# Changing single residues in a minibinder against a bacterial helix-turn-helix protein

The target is a bacterial helix-turn-helix domain-containing protein: MQPTTSHPTAASGSSSVRQQKGNPIWVEQCQYPAGEANCFDRDTHTIFLSLAARPVRLLQIHDGKVYQGLYRKGDISIAPANQPLFARWESDDHYLQMGLAAGFVDHVARETLNQTVNSLEIVPSFQIRDAQIESIGYLLLAELQAHVGSQLYLESLANVLAVHLLRQYMAAPVHLPVYQGGLAQPQLGQVLEYMHAHLEQDIKLADLATLLDMSQFHFSHLFKQSLGISPYQYLLQQRIERAKQLLKQTDRAIMEIALMCGFNSHSHLSKQFRQLTGQTPRAYRNGA

The starting design is a minibinder of 85 residues: SKKEKKKIKKALKILKKALQLRGQARQELQKGNGKKAKKLLKASKKAFKELLKVAPEMKLVVELMLESIEDDEEDIADFEEDLNN

Predicted structure:
Amino acid sequence: MQPTTSHPTAASGSSSVRQQKGNPIWVEQCQYPAGEANCFDRDTHTIFLSLAARPVRLLQIHDGKVYQGLYRKGDISIAPANQPLFARWESDDHYLQMGLAAGFVDHVARETLNQTVNSLEIVPSFQIRDAQIESIGYLLLAELQAHVGSQLYLESLANVLAVHLLRQYMAAPVHLPVYQGGLAQPQLGQVLEYMHAHLEQDIKLADLATLLDMSQFHFSHLFKQSLGISPYQYLLQQRIERAKQLLKQTDRAIMEIALMCGFNSHSHLSKQFRQLTGQTPRAYRNGA
Amino acid sequence: SKKEKKKIKKALKILKKALQLRGQARQELQKGNGKKAKKLLKASKKAFKELLKVAPEMKLVVELMLESIEDDEEDIADFEEDLNN
């Protein structure tokens, strides 16, 4: 029986460019149409850095837990060595795949942390932002595009990346740098239901954050990771969609529709409506 | 060469500073200090532009990082808008 294990880069129909095998770090630029893959590499920590021009909805399953988010350029996932991962992406994806040899990381750990090894595990992370990983990724991308791969330079980047992973992404008995993508499905459902039920009312960020027992910053961040837009921008979009329906389905005055949709005035609705649709409410109603 | 090695060291020092400023901006935003975060991002952008002058061959890296900082600035603006609405 053939094993059906694959990396995301092993999926059909894409181009890639790789650095020479044998280095402690290698890089590949990957493009794939919508698809899915089972990812497993015994000896390699794999880091994915999104280069997508348009956001990509990605689902990842690790250890029975489901993580979902709308990946945008600069979002990072870390798939540690010897840990199975399932991934599904719903549209064309473009990313940088960085491989870091697990044995190299173990060596760096012994040299820099002076630790015995049995508790050294890199933890998985999904849809995170990390400026240092991002900069290393862009440096590797530049080397790849210039068709230059100085051994010393690549080793230097590998060392920096390994130390960074050990400092920020290593499992510890008490604390882990835990990442879960956007909002969990029950939380997202709860917030969206609340927003829809109170659409015409004044909804504060604090109200939404309190609903989920989160800080306002944490909530805003996770919401944007789930949907790709801020809570306020989502609210405006929903209010405009309701206004569209009322404009086409009723003869109500524009001022009345504005208030029914949670806008403060005719002017407030008209400004937002034109920004989102390209037309005034009156023009939209008349079918122009 | 010795001249090339010195140029590379200077470029790496500027890059490190630019990255530190961006990381500090994220920390300040997490504390709710959007104004300070914006100042730090502006300083980071200035450092990246300085890097490009020292090492023009890093144009791709600088362009990509500047785009990422613009995304950070947009995220700050979105959060501030959320707080006010």

The site has two main patches. One is a target helix that presents Ala131, Glu134, Ser135, Tyr138, Leu139 and Ala142 to binder helices 1 and 3. The other includes target Leu205, Phe217, Ser220 and Tyr232, and meets chiefly the far end of binder helix 3. The target's Arg72, Lys73, Arg129 and Lys224 add positive charge to the site.

All structures and all shifts in binding described here are computed, and none has been checked by experiment. Each variant makes one change to the template, the best design so far, and is compared with it.

## Arg22Lys

With Arg22Lys, in binder helix 1, predicted binding is stronger. The arginine touches target Ala131 and forms a salt bridge with Glu134, but also lies near the target's positively charged Arg129. The shorter lysine keeps the useful contacts without that close approach, so reduced repulsion may account for the gain. This variant becomes the template.

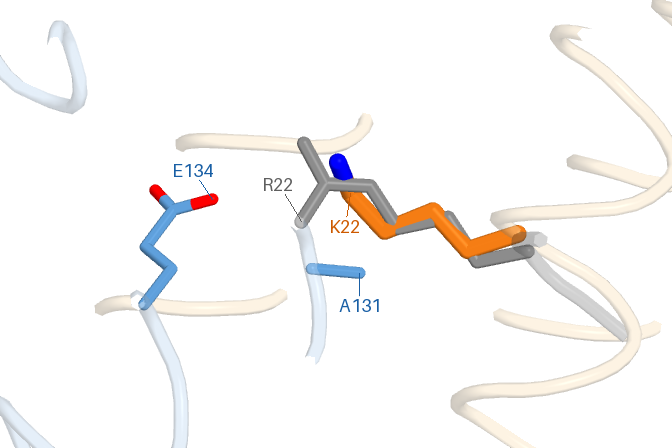
Arg22Lys beside target Ala131 and Glu134, with the old side chain in gray, the new one in orange and target residues in blue. Dashes in these pictures mark polar contacts in a single prediction; the text counts only contacts that most of the models share.

## Leu19Arg

Leu19Arg is strongly disfavored by the calculation. In the template, this helix 1 leucine rests against target Ala131 and Ser135. The variant cannot be placed reliably on the target, so its contacts are unknown. A long, charged side chain is probably hard to accommodate against these small, uncharged residues. Leucine stays.

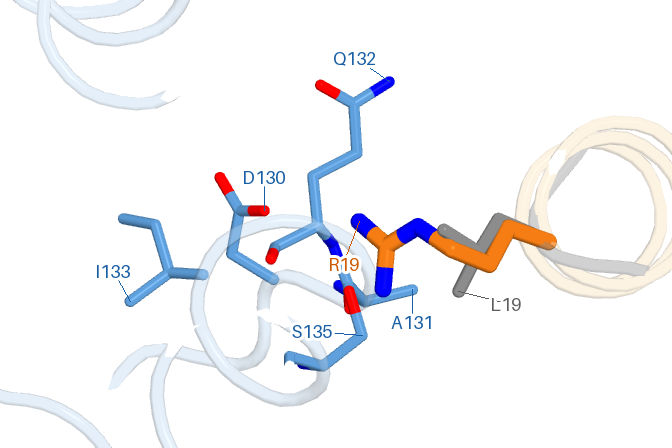
Leu19Arg laid onto the template's pose, with target Asp130, Ala131, Gln132, Ile133 and Ser135.

## Lys22Phe

Lys22Phe leaves predicted binding about the same. Phenylalanine still touches target Ala131 but cannot pair with Glu134. Binder Arg26 takes over that salt bridge, coming close to target Arg129 as it does, and the backbone of binder Leu64 gains a hydrogen bond to target Lys73. Meanwhile, binder Leu19, Gln30 and Val61 lose contact with target Ala131, Phe217 and Tyr138, respectively. The gains and losses appear to cancel, and the template keeps lysine.

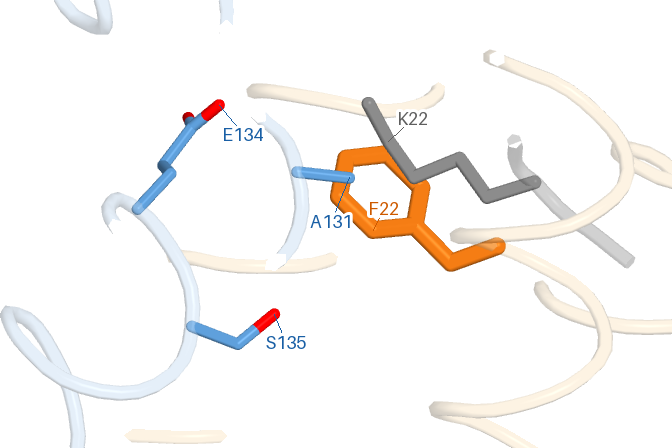
Lys22Phe with target Ala131, Glu134 and Ser135.

## Leu15His

The change Leu15His is computed to be favorable. Leucine at this helix 1 position has no lasting contact with the target, whereas histidine forms a hydrogen bond to target Ser135. Its ring nitrogens can donate to or accept from a serine hydroxyl, which a hydrocarbon side chain cannot do, and this likely explains the benefit. His15 joins Lys22 in the template.

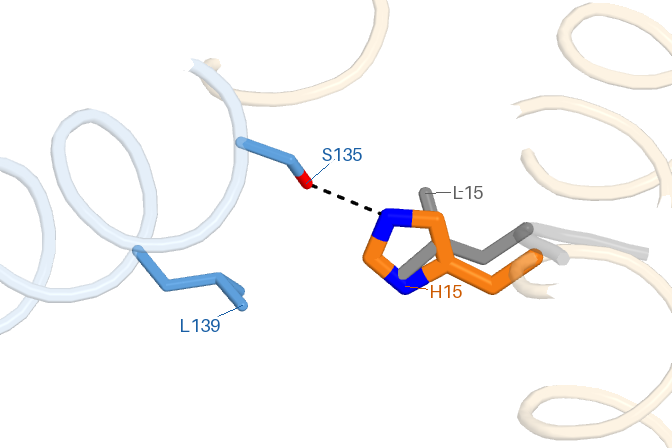
Leu15His with target Ser135 and Leu139.

## Leu60Gln

For Leu60Gln, in binder helix 3, the calculation shows no clear preference. Leucine makes a nonpolar contact with target Ala142, while glutamine instead hydrogen bonds to target Gln145. The two interactions seem to be of similar worth, and the change is not carried forward.

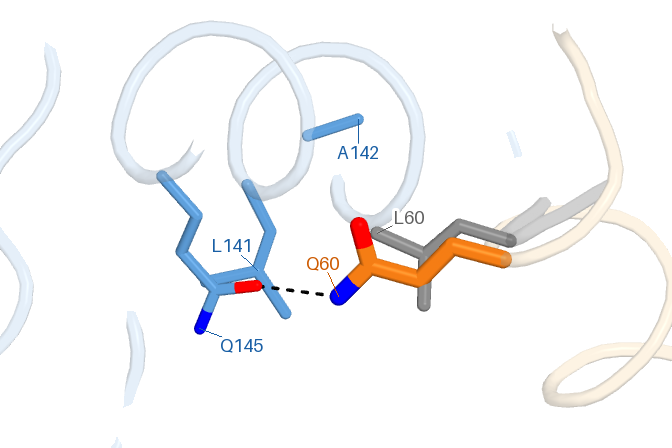
Leu60Gln with target Leu141, Ala142 and Gln145.

## Val61Trp

Predicted binding is far weaker with Val61Trp. The valine, on helix 3, sits against the hydrophobic side chains of target Tyr138 and Leu139, and the variant yields no trustworthy model of the complex. Tryptophan is also hydrophobic, so the likely difficulty is its bulk, which could hold the helices apart. The template retains valine.

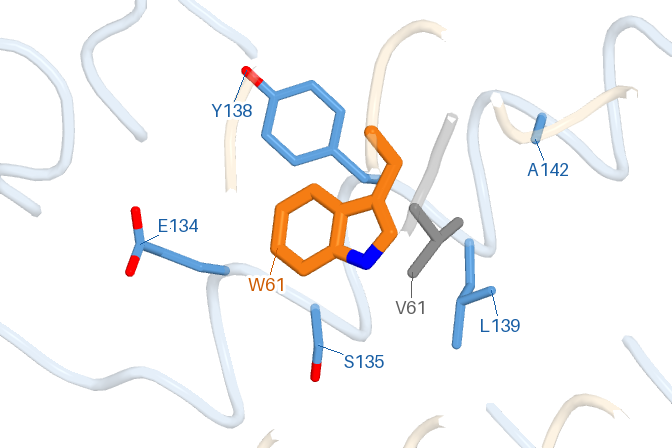
Val61Trp with target Glu134, Ser135, Tyr138, Leu139 and Ala142.

## Leu19Val

Leu19Val is favored by the calculation. Valine preserves the leucine's contacts with target Ala131 and Ser135 and also meets Gln132. Taken with the arginine variant, this suggests that a compact, nonpolar side chain fits this stretch of target helix best. Shortening a residue need not mean losing contact. Val19 enters the template alongside His15 and Lys22.

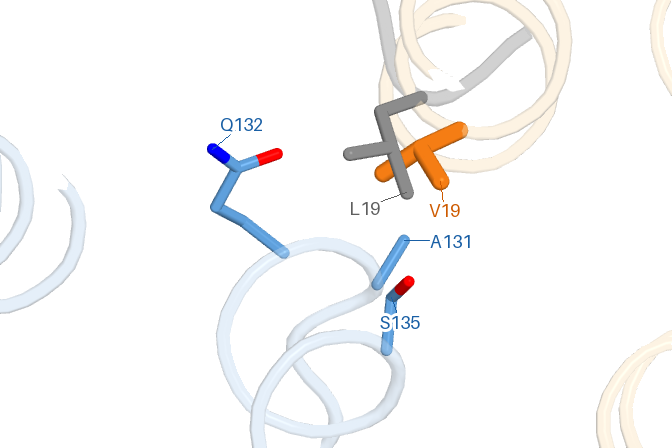
Leu19Val with target Ala131, Gln132 and Ser135.

## Ile76Val

Ile76Val is computed to be roughly neutral. Neither side chain at this helix 3 position engages the target steadily, which may be why removing one carbon matters little. Nearby, binder Phe79 loses its contact with target Ser220 at no evident cost. Isoleucine is kept.

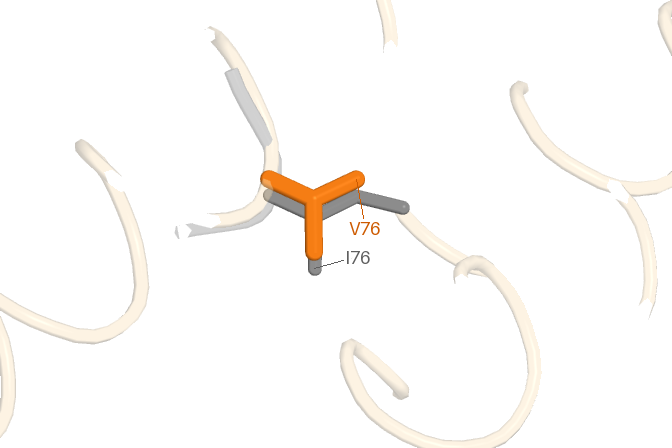
Ile76Val, with no target residue near enough to be drawn.

## Glu67Asp

Predicted binding hardly moves with Glu67Asp. The glutamate reaches from helix 3 to form a salt bridge with target Lys73, while aspartate, one methylene shorter, finds no stable partner. The bridge apparently contributes little, as is common when water competes for both charges. The template is unchanged.

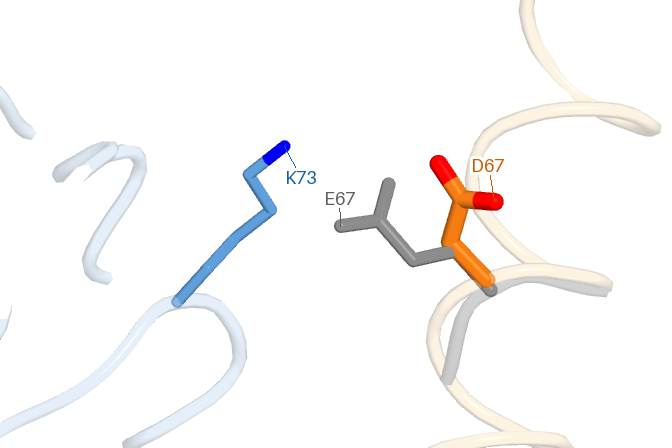
Glu67Asp with target Lys73.

## Glu74Gln

Glu74Gln is neither favored nor disfavored by the calculation. This helix 3 glutamate only grazes target Lys224, and the neutral glutamine makes no persistent contact. A charge so loosely engaged probably costs little to remove. The change is not adopted.

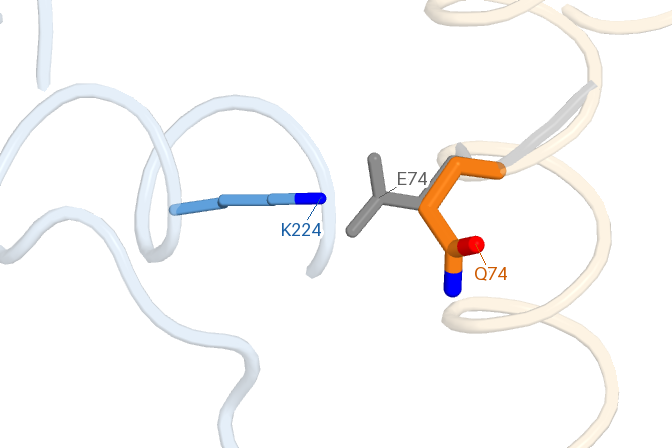
Glu74Gln with target Lys224.

## Ser68Glu

Ser68Glu is computed to be highly unfavorable. In the template, this small helix 3 residue hydrogen bonds to target Glu134. No dependable bound arrangement emerges for the variant, so the cause must be inferred. Glutamate would remove the hydroxyl donor, demand more room and bring a negative charge up to the target's carboxylate. Serine remains.

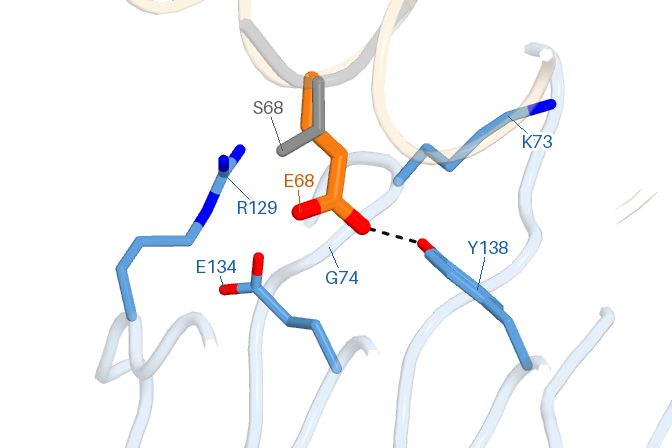
Ser68Glu with target Lys73, Gly74, Arg129, Glu134 and Tyr138.

## Asp78Glu

With Asp78Glu, predicted binding is essentially unchanged. Either acid forms a salt bridge from helix 3 to target Lys224, whose flexible side chain can presumably adjust to the difference in length. The template keeps aspartate.

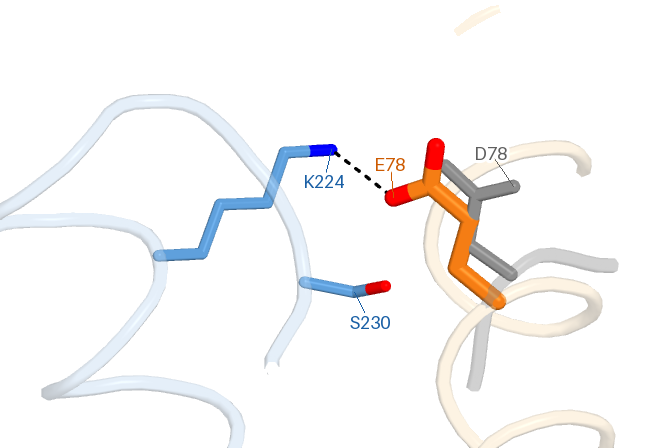
Asp78Glu with target Lys224 and Ser230.

## Val61Leu

The calculation puts Val61Leu about level with the template. Leucine maintains the contacts with target Tyr138 and Leu139 and extends to Ser135, without a clear benefit. Set beside the tryptophan variant, this suggests that position 61 has room for a slightly larger aliphatic group but not for a bulky ring system. Valine stays.

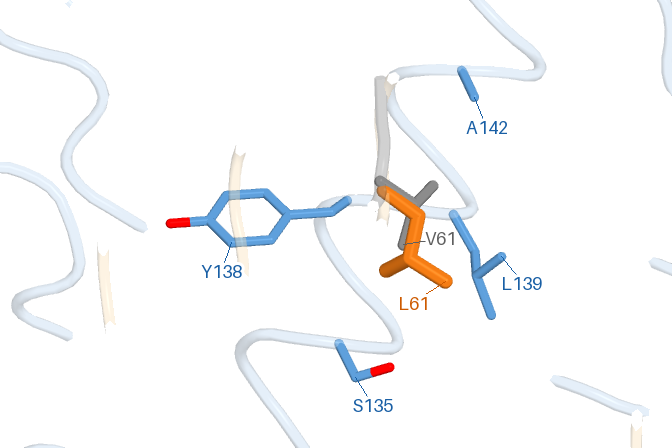
Val61Leu with target Ser135, Tyr138, Leu139 and Ala142.

## Asp82His

Asp82His, near the end of helix 3, makes predicted binding weaker. The aspartate lies against target Leu205 and Pro231 and hydrogen bonds to Ser220, Ser230 and the backbone of Tyr232. Histidine touches Leu205, Pro231 and Tyr232 but makes none of these bonds. Binder Gln30, Glu81 and Leu83 also lose contact with target Phe217, Tyr232 and Leu205, respectively.

A small carboxylate can accept hydrogen bonds from several directions at once, and the ring seems unable to replace it in this cluster of donors. The change is discarded.

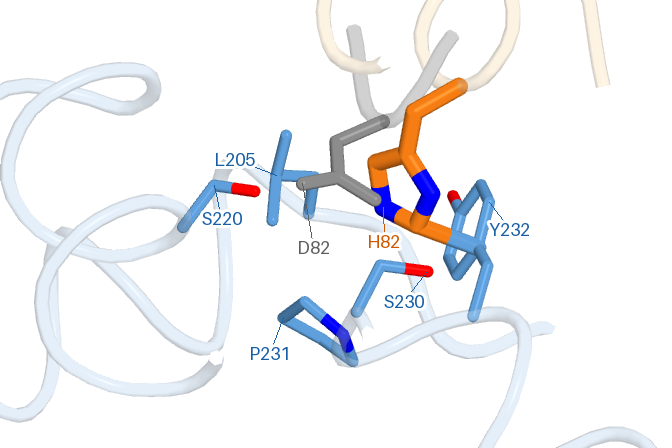
Asp82His with target Leu205, Ser220, Ser230, Pro231 and Tyr232.

## Glu67Trp

Glu67Trp has little effect on predicted binding. Tryptophan gives up the salt bridge to target Lys73 and leans against that lysine instead, while binder Asp71 gains a salt bridge to target Arg72. These contacts may compensate, although the aspartate variant already suggests that there is little to lose here. Glutamate is retained.

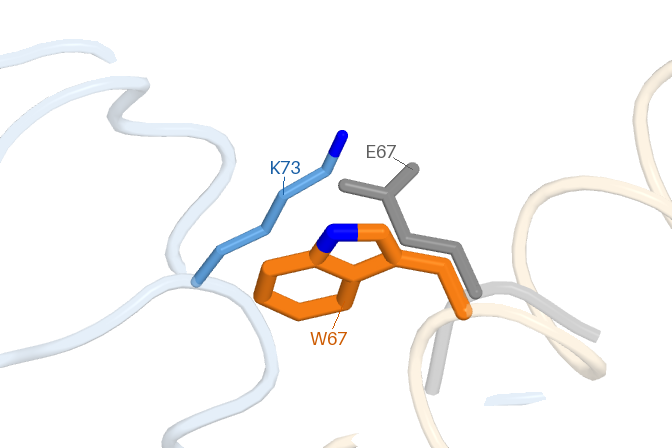
Glu67Trp with target Lys73.

## The final design: Leu15His/Leu19Val/Arg22Lys

The best design overall carries Leu15His/Leu19Val/Arg22Lys: SKKEKKKIKKALKIHKKAVQLKGQARQELQKGNGKKAKKLLKASKKAFKELLKVAPEMKLVVELMLESIEDDEEDIADFEEDLNN

Its predicted binding is much stronger than that of the starting design, and its interface is modelled with confidence. The three changes, each favored when added singly, lie along one face of binder helix 1, opposite target residues Ala131 to Ser135.

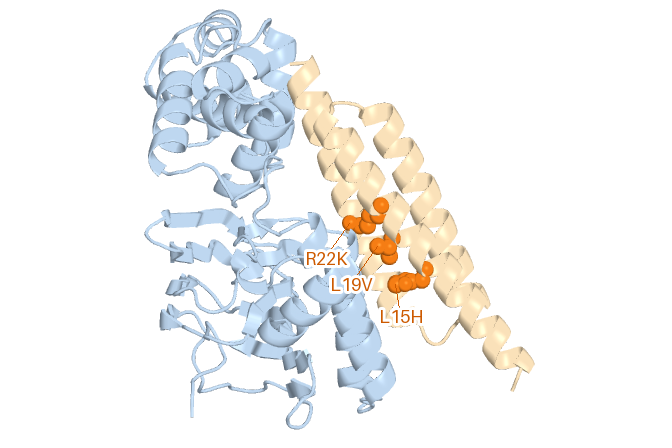
The final complex, with the target in pale blue, the binder in pale orange and the side chains that differ from the start as orange spheres.

## What this target wants from a binder

On binder helix 1, the predictions favor a hydrogen-bonding histidine at position 15 for target Ser135 and a compact valine at 19. At 22 they prefer lysine to arginine, apparently because it reaches target Glu134 without crowding Arg129. Phenylalanine does about as well there, with binder Arg26 supplying the salt bridge.

On helix 3, they favor a modest aliphatic residue at 61 against target Tyr138 and Leu139, a small hydroxyl side chain at 68 for Glu134, and aspartate at 82 among the donors of Ser220, Ser230 and the Tyr232 backbone. Binder Leu64 and Met65 also cover target Tyr138, binder Phe79 lies against target Leu205 and Phe217, and binder Asp75 pairs with target Arg72 and Lys224, but no variant tests these positions.

Binder positions 60, 67, 74, 76 and 78 tolerate the changes tried without a predicted gain. The calculations argue against a long, charged residue at 19, a bulky aromatic at 61, an acid at 68 facing target Glu134, and a replacement at 82 that gives up the aspartate's hydrogen bonds.